Editing a nanobody against 60S ribosomal protein L12

The starting design is a nanobody modelled against 60S ribosomal protein L12 from Panagrolaimomorpha. All structures and binding effects here are computed predictions, not experimental findings.

Target sequence: MQPKELPKIIYLRCVGGELAAPAILARKVGVHGLSPKQISADLAVATQDWKGQTVTCKLTIQNKVAKVEVVPSASNLLLKELNLSPNDLKKIKNVRQKGNLQFDQVIDVARQMRSRSMAKKLEGTVKEILGTAQHIGFTVNGQTPHDICDQINTGELKVPEE

Starting nanobody: QVQLVESGGGLVQAGGSLRLSCAASGAALSDFTMTWFRQAPGKEREFVAAVARTGDFTTYLPSVKGRFTISRDNAKNTVYLQMSSLKPEDTAVYYCGGLKWEGGGVTILDRYWGQGTQVTVSS

A model of the two together, with the target as the first chain:
Amino acid sequence: MQPKELPKIIYLRCVGGELAAPAILARKVGVHGLSPKQISADLAVATQDWKGQTVTCKLTIQNKVAKVEVVPSASNLLLKELNLSPNDLKKIKNVRQKGNLQFDQVIDVARQMRSRSMAKKLEGTVKEILGTAQHIGFTVNGQTPHDICDQINTGELKVPEE
Amino acid sequence: QVQLVESGGGLVQAGGSLRLSCAASGAALSDFTMTWFRQAPGKEREFVAAVARTGDFTTYLPSVKGRFTISRDNAKNTVYLQMSSLKPEDTAVYYCGGLKWEGGGVTILDRYWGQGTQVTVSS
């Protein structure tokens, strides 16, 4: 019998801070020898900073113990930059501007997303984040994300290489 | 290194109140999501409450919601559990726990526990 086992990785979608019913988790975690009740608590605790938002959690399972990491989406990160929740967005009736980001905040989110981006350079990842901001209805430096992308393409607005 | 010490447990009659405290040393609690868990004899450790690093968000076990309040005082490096309307089924050892956040948008959890404080609720 081998003394060590390789870690197993699973991903679960959850609502931040919500204590999910163990039955919902049973098939996904029970096969790995994990207690669904304990994992539900672990997920709720791990996602407190993301309460009310759908987030992905990465479970690294070894020796029937799970380590939980939160893997926020680009939209989760953009909302956090503005201290907004999805409920806050529902309250805003002005569809033309639901919030305004500084360009440095977009860059910061792009850096956090860099390892999960297919883009070759940070600039490509920044454009992906601008697309997310456009979809949500945010402006960047008081402008549409589309206009910011155009300024990047013309060289008017510079993106750091890293 | 990081040490969590619970206090405030004891014997109380049903319907009564207790305030548990969890004092931390070796790290600032502002970096931690703080929790209370409890364990009755012969049962698994059960989640009771959690509070986010900033104090803005809380989560409670459904059976204690409305009766228990978790709070934090980062200046005193302390977390509290105010328990009211106590019932015999709340009898357990109560543990303070902490999860430290690391990395930008990706969080790696380090879990810390105290030694626990006994709460006994008589009928």
């Amino acid at each position: 019998m081998q003394p060590k086992e390789l870690p197993k990785i699973i991903y679960l979608r959850c609502v931040g801070g919500e204590l999910a019913a163990p039955a919902i988790l049973a098939r996904k975690v029970g096969v790995h020898g994990l207690s669904p009740k304990q994992i539900s608590a672990d997920l709720a605790v791990a996602t407190q900073d993301w309460k009310g938002q759908t987030v992905t959690c990465k479970l690294t399972i070894q020796n029937k113990v799970a380590k939980v990491e939160v893997v926020p989406s680009a939209s989760n990160l953009l909302l956090k930059e503005l201290n907004l929740s999805p409920n806050d967005l529902k309250k805003i009736k002005n569809v033309r501007q639901k919030g305004n980001l500084q360009f440095d905040q977009v860059i910061d989110v792009a850096r956090q997303m860099r390892s999960r981006s297919m883009a070759k350079k940070l600039e490509g990842t920044v454009k992906e984040i601008l697309g997310t901001a456009q979809h949500i209805g945010f402006t960047v430096n008081g402008q549409t994300p589309h206009d910011i992308c155009d300024q990047i393409n013309t060289g008017e607005l510079k993106v750091p290489e890293e | 290194q990081v040490q969590l010490v619970e206090s405030g447990g004891g014997l109380v009659q049903a319907g009564g109140s207790l305030r548990l405290s969890c004092a931390a040393s070796g790290a600032a609690l502002s970096d931690f999501t703080m929790t209370w868990f409890r364990q009755a004899p012969g049962k698994e450790r059960e989640f009771v409450a959690a509070v986010a690093r900033t104090g803005d968000f809380t989560t409670y076990l459904p059976s204690v919601k409305g009766r228990f309040t978790i709070s934090r005082d980062n200046a005193k490096n302390t977390v509290y559990l105010q328990m009211s309307s106590l019932k015999p089924e709340d009898t357990a050892v109560y543990y303070c726990g902490g999860l430290k956040w690391e990395g930008g948008g990706v969080t790696i959890l380090d879990r810390y526990w105290g030694q626990g404080t006994q709460v006994t609720v008589s009928s």

Numbering runs sequentially along each chain and follows no antibody scheme. The nanobody's framework and CDR1 lie against a target helix bearing A41 and V45. CDR2 meets target loop residues G17, Q48, D49 and K51, while CDR3 reaches the helix and a strand carrying V68 and V70. Each variant is made from and compared with the template, the best design so far.

The first variant changes CDR2: V to T at position 51, T to L at 58 and T to N at 59. Binder V51 grazes target Q48, the T58 backbone hydrogen-bonds to target K51, and T59 bonds to target G17, Q48 and K51. Predicted binding worsens sharply, and no reliable pose emerges. Disturbing the bonds of T59 is a plausible cause, though no edit is isolated.

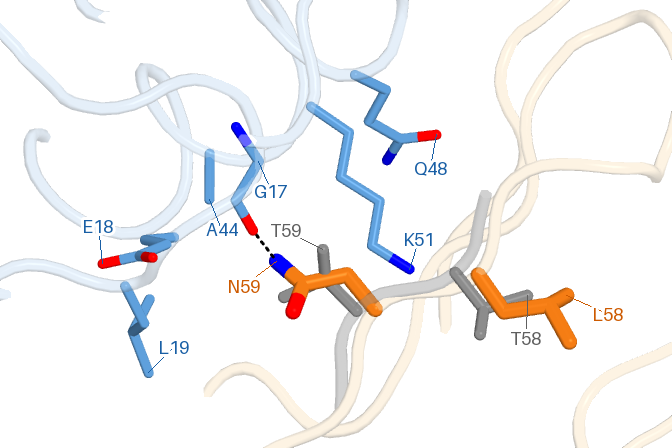
T to N at 59 and T to L at 58 near target G17, Q48 and K51, with old side chains gray, new ones orange and target residues blue. Only one of the repeated predictions is pictured each time, with dashes for its possible hydrogen bonds; a bond that most other predictions lack is treated as absent in the text.

Next come R to P at position 53, G to H at 105 and V to I at 106. R53 forms a salt bridge with target D49, while the other two skim the region around target V70. Bearing these edits, the binder is predicted to bind far less strongly, with no settled placement. Proline cannot keep the salt bridge and restricts the backbone, either of which could contribute.

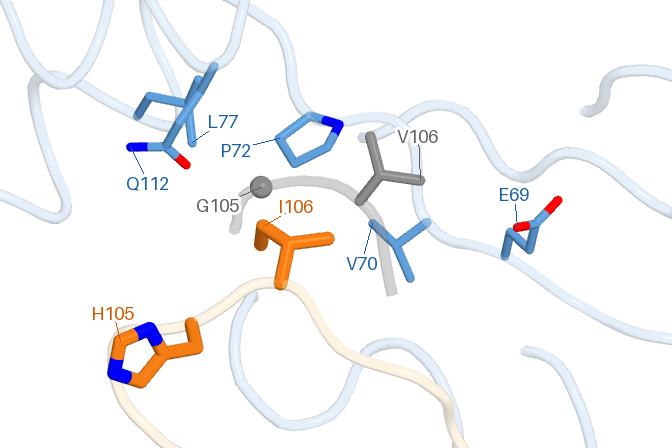
V to I at 106 and G to H at 105, overlaid on the template pose near target E69, V70 and P72.

T to I at position 59 alone replaces the hydrogen bonder to target G17, Q48 and K51. The modelled effect on binding is negative. I59 rests against target L19 and A44 instead, and the salt bridge from binder E46 to target K37 disappears. Isoleucine keeps threonine's branching but lacks its hydroxyl, and new hydrophobic contacts apparently do not repay the lost bonds.

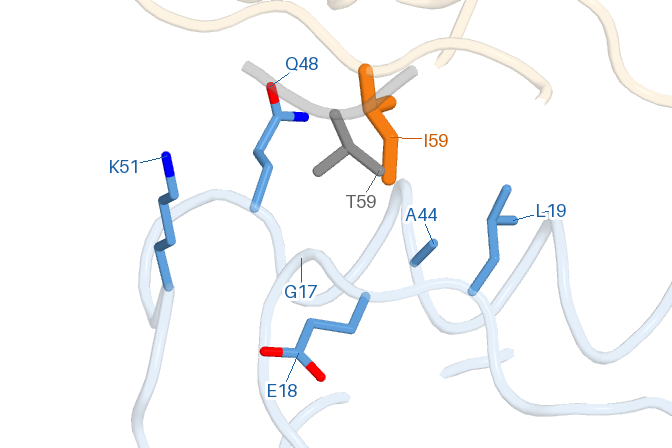
T to I at 59, with target G17, L19, A44 and Q48.

Another variant combines T to Y at position 33, A to Y at 52 and T to E at 59. T33 touches target V45 and Q48, A52 touches Q48, and T59 supplies its hydrogen bonds. The predicted change in binding is a large decrease, and the pose is uncertain. Three larger side chains may simply crowd Q48.

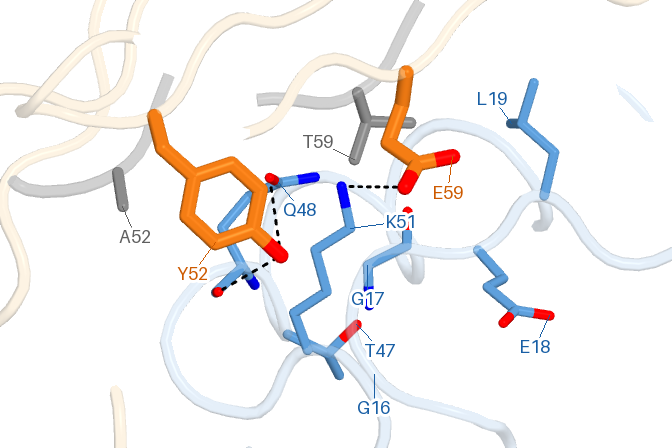
T to E at 59 and A to Y at 52, around target G17, Q48 and K51.

Consider A to L at position 52 alone, where alanine sits against target Q48. It greatly worsens predicted binding and leaves no dependable pose. Alanine offers just a methyl group, so the likely lesson is that this spot has little spare room.

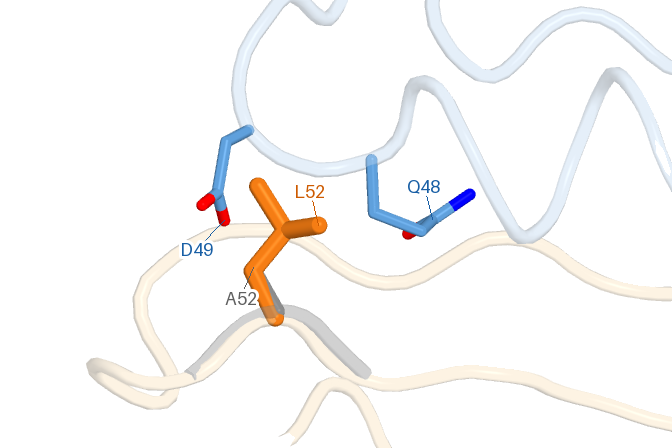
A to L at 52, overlaid on the template pose beside target Q48 and D49.

The next edits are A to F at position 52, R to L at 53 and L to M at 109. The old residues contact target Q48, D49, and A46 and V68, respectively. With all three, the binder is expected to bind much more weakly and cannot be placed reliably. Bulk at 52 is again suspect, but so is the missing salt bridge.

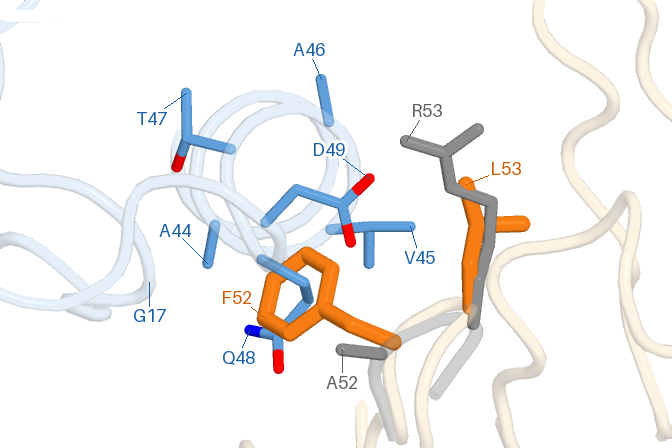
A to F at 52 and R to L at 53, overlaid on the template pose near target Q48 and D49.

T to S at position 59 removes one methyl from the residue that bonds to target G17, Q48 and K51 and nestles against G17. The computed effect on binding is strongly negative, with no credible pose. Serine keeps the hydroxyl, so, taken with the isoleucine result, this suggests the site needs both the hydroxyl and the branched shape that orients it.

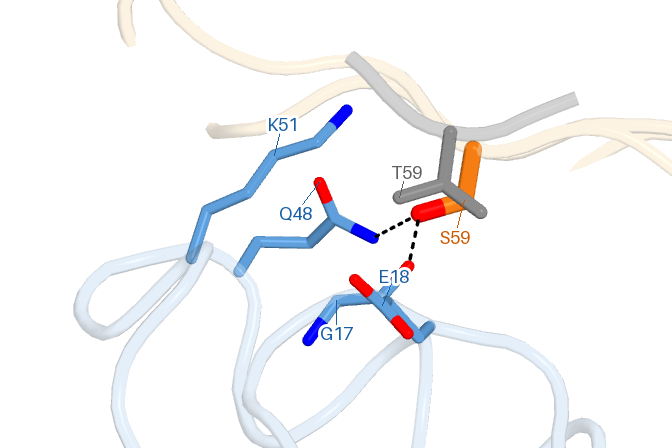
T to S at 59, with target G17, Q48 and K51.

A to Q at position 50 lengthens another small side chain lying against target Q48. Predicted binding drops steeply, and the complex has no clear arrangement. Glutamine can form hydrogen bonds, but probably lacks the space here.

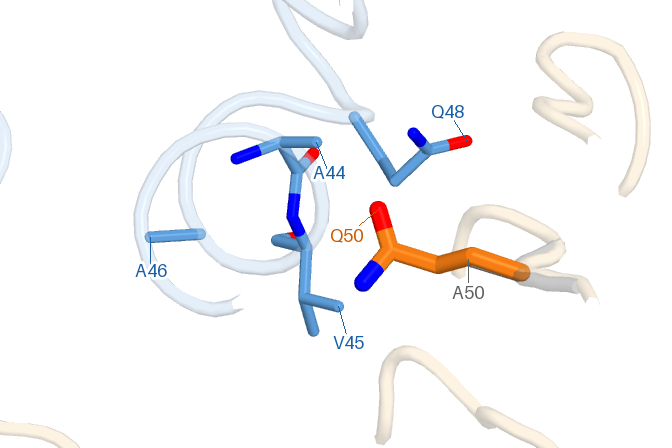
A to Q at 50, overlaid on the template pose near target V45 and Q48.

Now consider F to D at position 57, L to Y at 99 and L to V at 109, whose old side chains touch target K51, V45, and A46 and V68, respectively. Together they leave predicted binding about the same, and the template stays. D57 and Y99 keep their predecessors' partners. V109 loses steady contact, while binder I108 picks up target A46. These positions seem adaptable, although gains and losses could be cancelling.

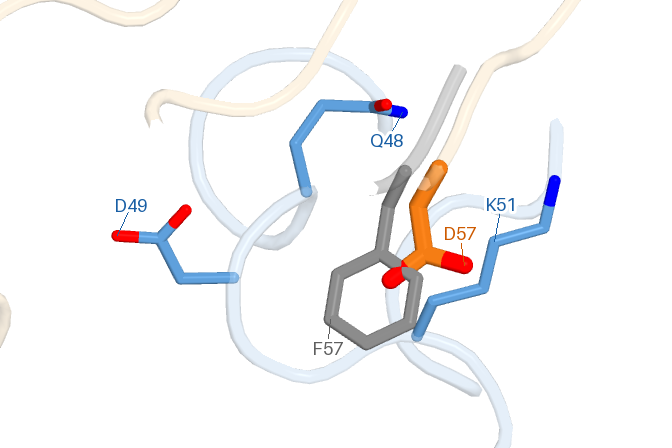
F to D at 57, beside target Q48, D49 and K51.

R to Y at position 111 replaces a CDR3 salt bridge with target D42. Bearing this edit, the binder is predicted to bind more strongly, and the variant becomes the template. Y111 hydrogen-bonds to D42 and lies against both D42 and V45. Binder T107 also gains backbone pairing with target V70, R53 a backbone bond to target D49, and W101 contact with target W50. Tyrosine probably suits this helix because it serves an acid and a neighboring hydrophobic residue at once.

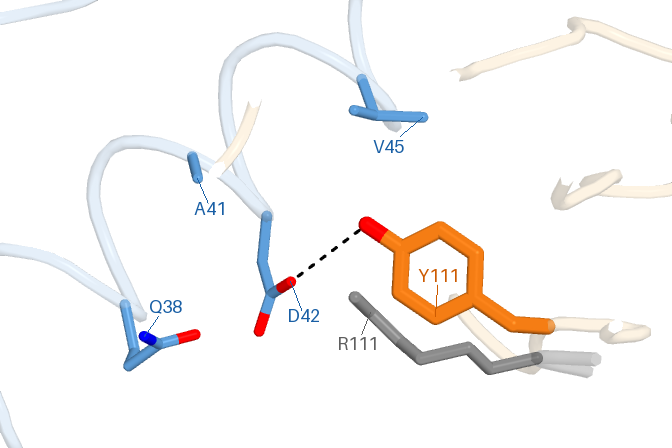
R to Y at 111, against target D42 and V45.

In this template, L99 rests on target A46, and the next edit is L to N at position 99. The modelled effect on binding is strongly negative, and no trustworthy pose remains. Since tyrosine was tolerated in an earlier combination, the position may need a sizeable nonpolar surface, which asparagine lacks.

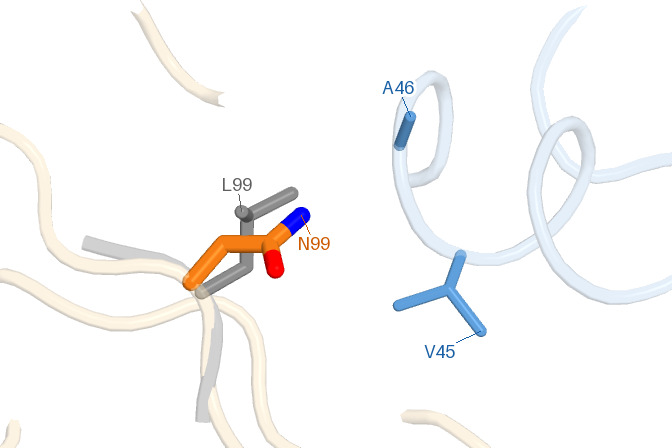
L to N at 99, overlaid on the template pose near target V45 and A46.

The following variant has T to I at position 35, F to L at 57 and G to A at 105. T35 touches target V45, F57 touches target K51, and G105 brushes target V70 to P72 and Q112. The predicted change in binding is a decrease. I35 and L57 retain the same partners and A105 settles against Q112, so the contacts do not explain the loss.

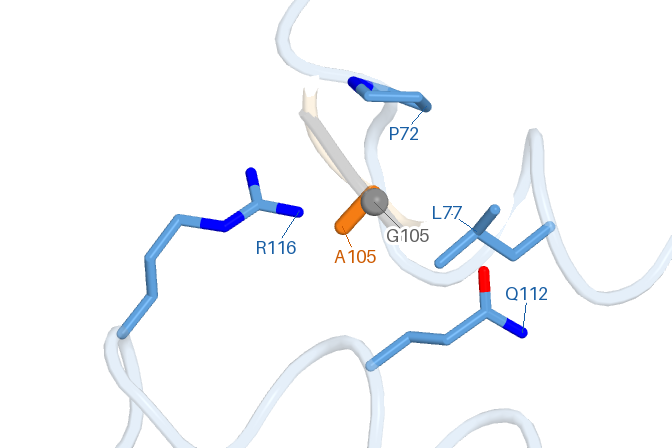
G to A at 105, near target P72, Q112 and R116.

Consider F to N at position 57 alone, replacing the ring that lies on target K51. Predicted binding hardly moves, and the edit is not kept. N57 still touches K51, suggesting that this contact does not require an aromatic ring.

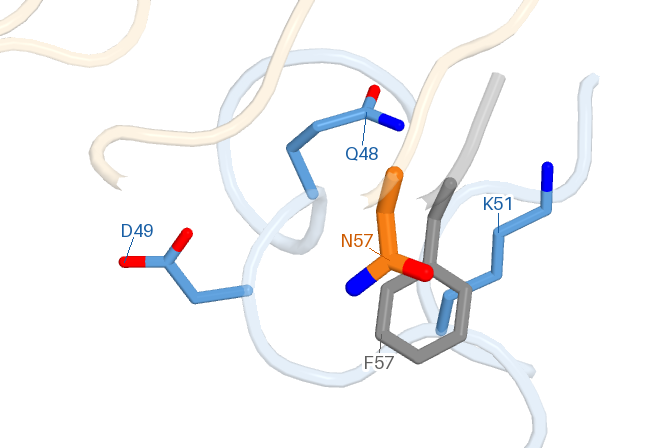
F to N at 57, beside target Q48, D49 and K51.

T to K at position 35 alters a CDR1 residue in contact with target V45. With lysine, the binder is expected to bind far less strongly, and its placement is unresolved. A long, charged side chain is probably hard to accommodate against this hydrophobic patch.

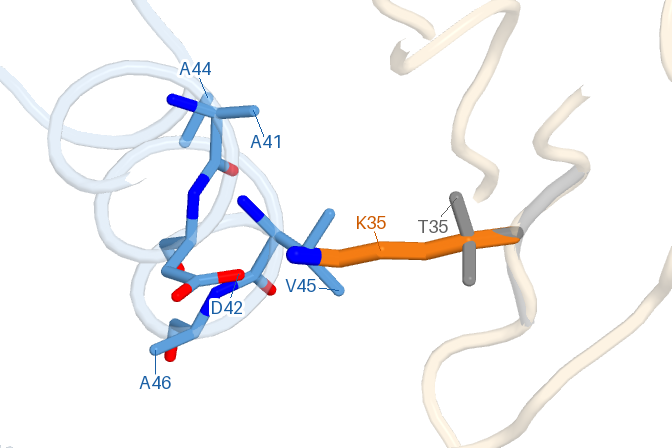
T to K at 35, overlaid on the template pose near target A41, D42 and V45.

Another variant joins T to V at position 33, F to N at 57 and T to I at 58. T33 touches target V45 and Q48, F57 touches target K51, and the T58 backbone bonds to that lysine. The computed effect on binding is positive, and all three edits enter the template. N57 now hydrogen-bonds to target G16 and Q48, and the backbone of binder D56 takes over the bond to K51. V33 keeps its Q48 contact, I58 only grazes Q48, and binder W101 leaves target W50. Because asparagine alone was neutral, one or both companion edits seem necessary, perhaps to reseat CDR2.

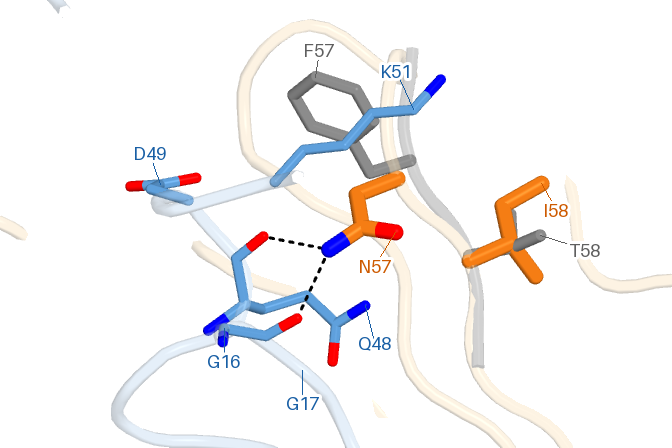
F to N at 57 and T to I at 58, near target G16, Q48 and K51.

Next are T to P at position 59, L to F at 109 and Y to N at 111. T59 bonds to target G17 and Q48, L109 touches target D42 and A46 and pairs backbones with V68, and Y111 engages target D42 and V45. Predicted binding falls heavily, without a convincing pose. Losing the threonine hydroxyl or the tyrosine ring could be responsible, but the edits cannot be separated.

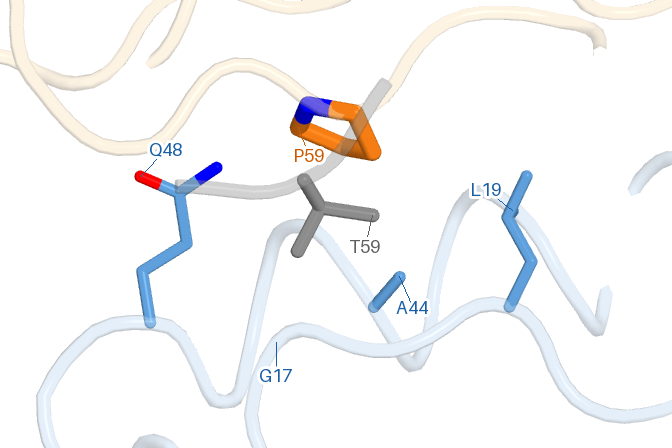
T to P at 59, near target G17, L19 and Q48.

Consider R to T at position 53, where arginine meets target D49 through a salt bridge, a backbone hydrogen bond and close packing. This greatly worsens predicted binding, and no stable placement is found. Threonine is short and uncharged, so the result suggests that the long reach to D49 matters.

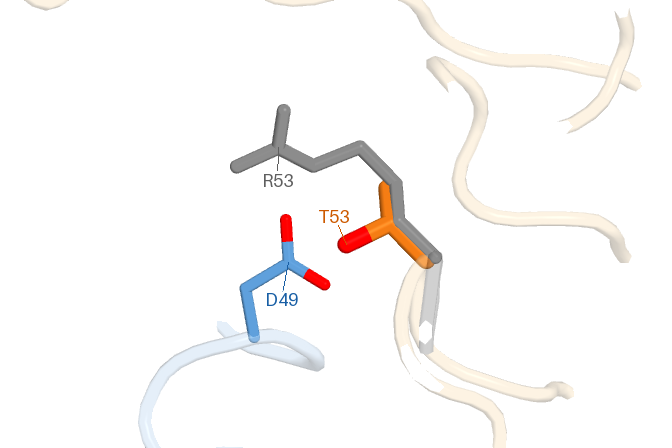
R to T at 53, overlaid on the template pose beside target D49.

The best design overall carries T to V at position 33, F to N at 57, T to I at 58 and R to Y at 111. It is predicted to bind far better than the start, with a confidently modelled interface.

Final nanobody: QVQLVESGGGLVQAGGSLRLSCAASGAALSDFVMTWFRQAPGKEREFVAAVARTGDNITYLPSVKGRFTISRDNAKNTVYLQMSSLKPEDTAVYYCGGLKWEGGGVTILDYYWGQGTQVTVSS

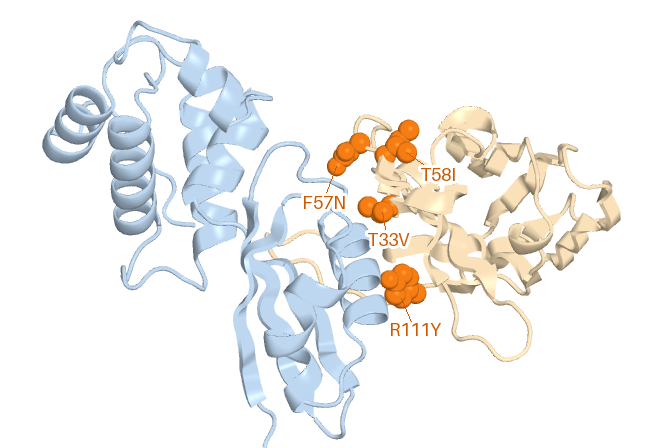
The final complex, with the target pale blue, the binder pale orange and the changed side chains as orange spheres.

Along the target helix, the predictions favor largely nonpolar cover for A41, V45 and A46, supplied by binder F37, F47 and a sizeable residue at 99, with a compact threonine at 35. They prefer tyrosine to arginine at 111, where it contacts both target D42 and V45. Beside the helix, binder T107 and L109 pair through their backbones with target V70 and V68.

At the target loops, the predictions favor alanine at binder positions 50 and 52 to leave room for Q48, arginine at 53 for D49, and threonine at 59 for G17 and Q48. Position 57 is more permissive, and asparagine adds hydrogen bonds there when accompanied by V33 and I58. They disfavor larger residues at 50 or 52, lysine at 35, a small polar residue at 99, and giving up R53 or T59.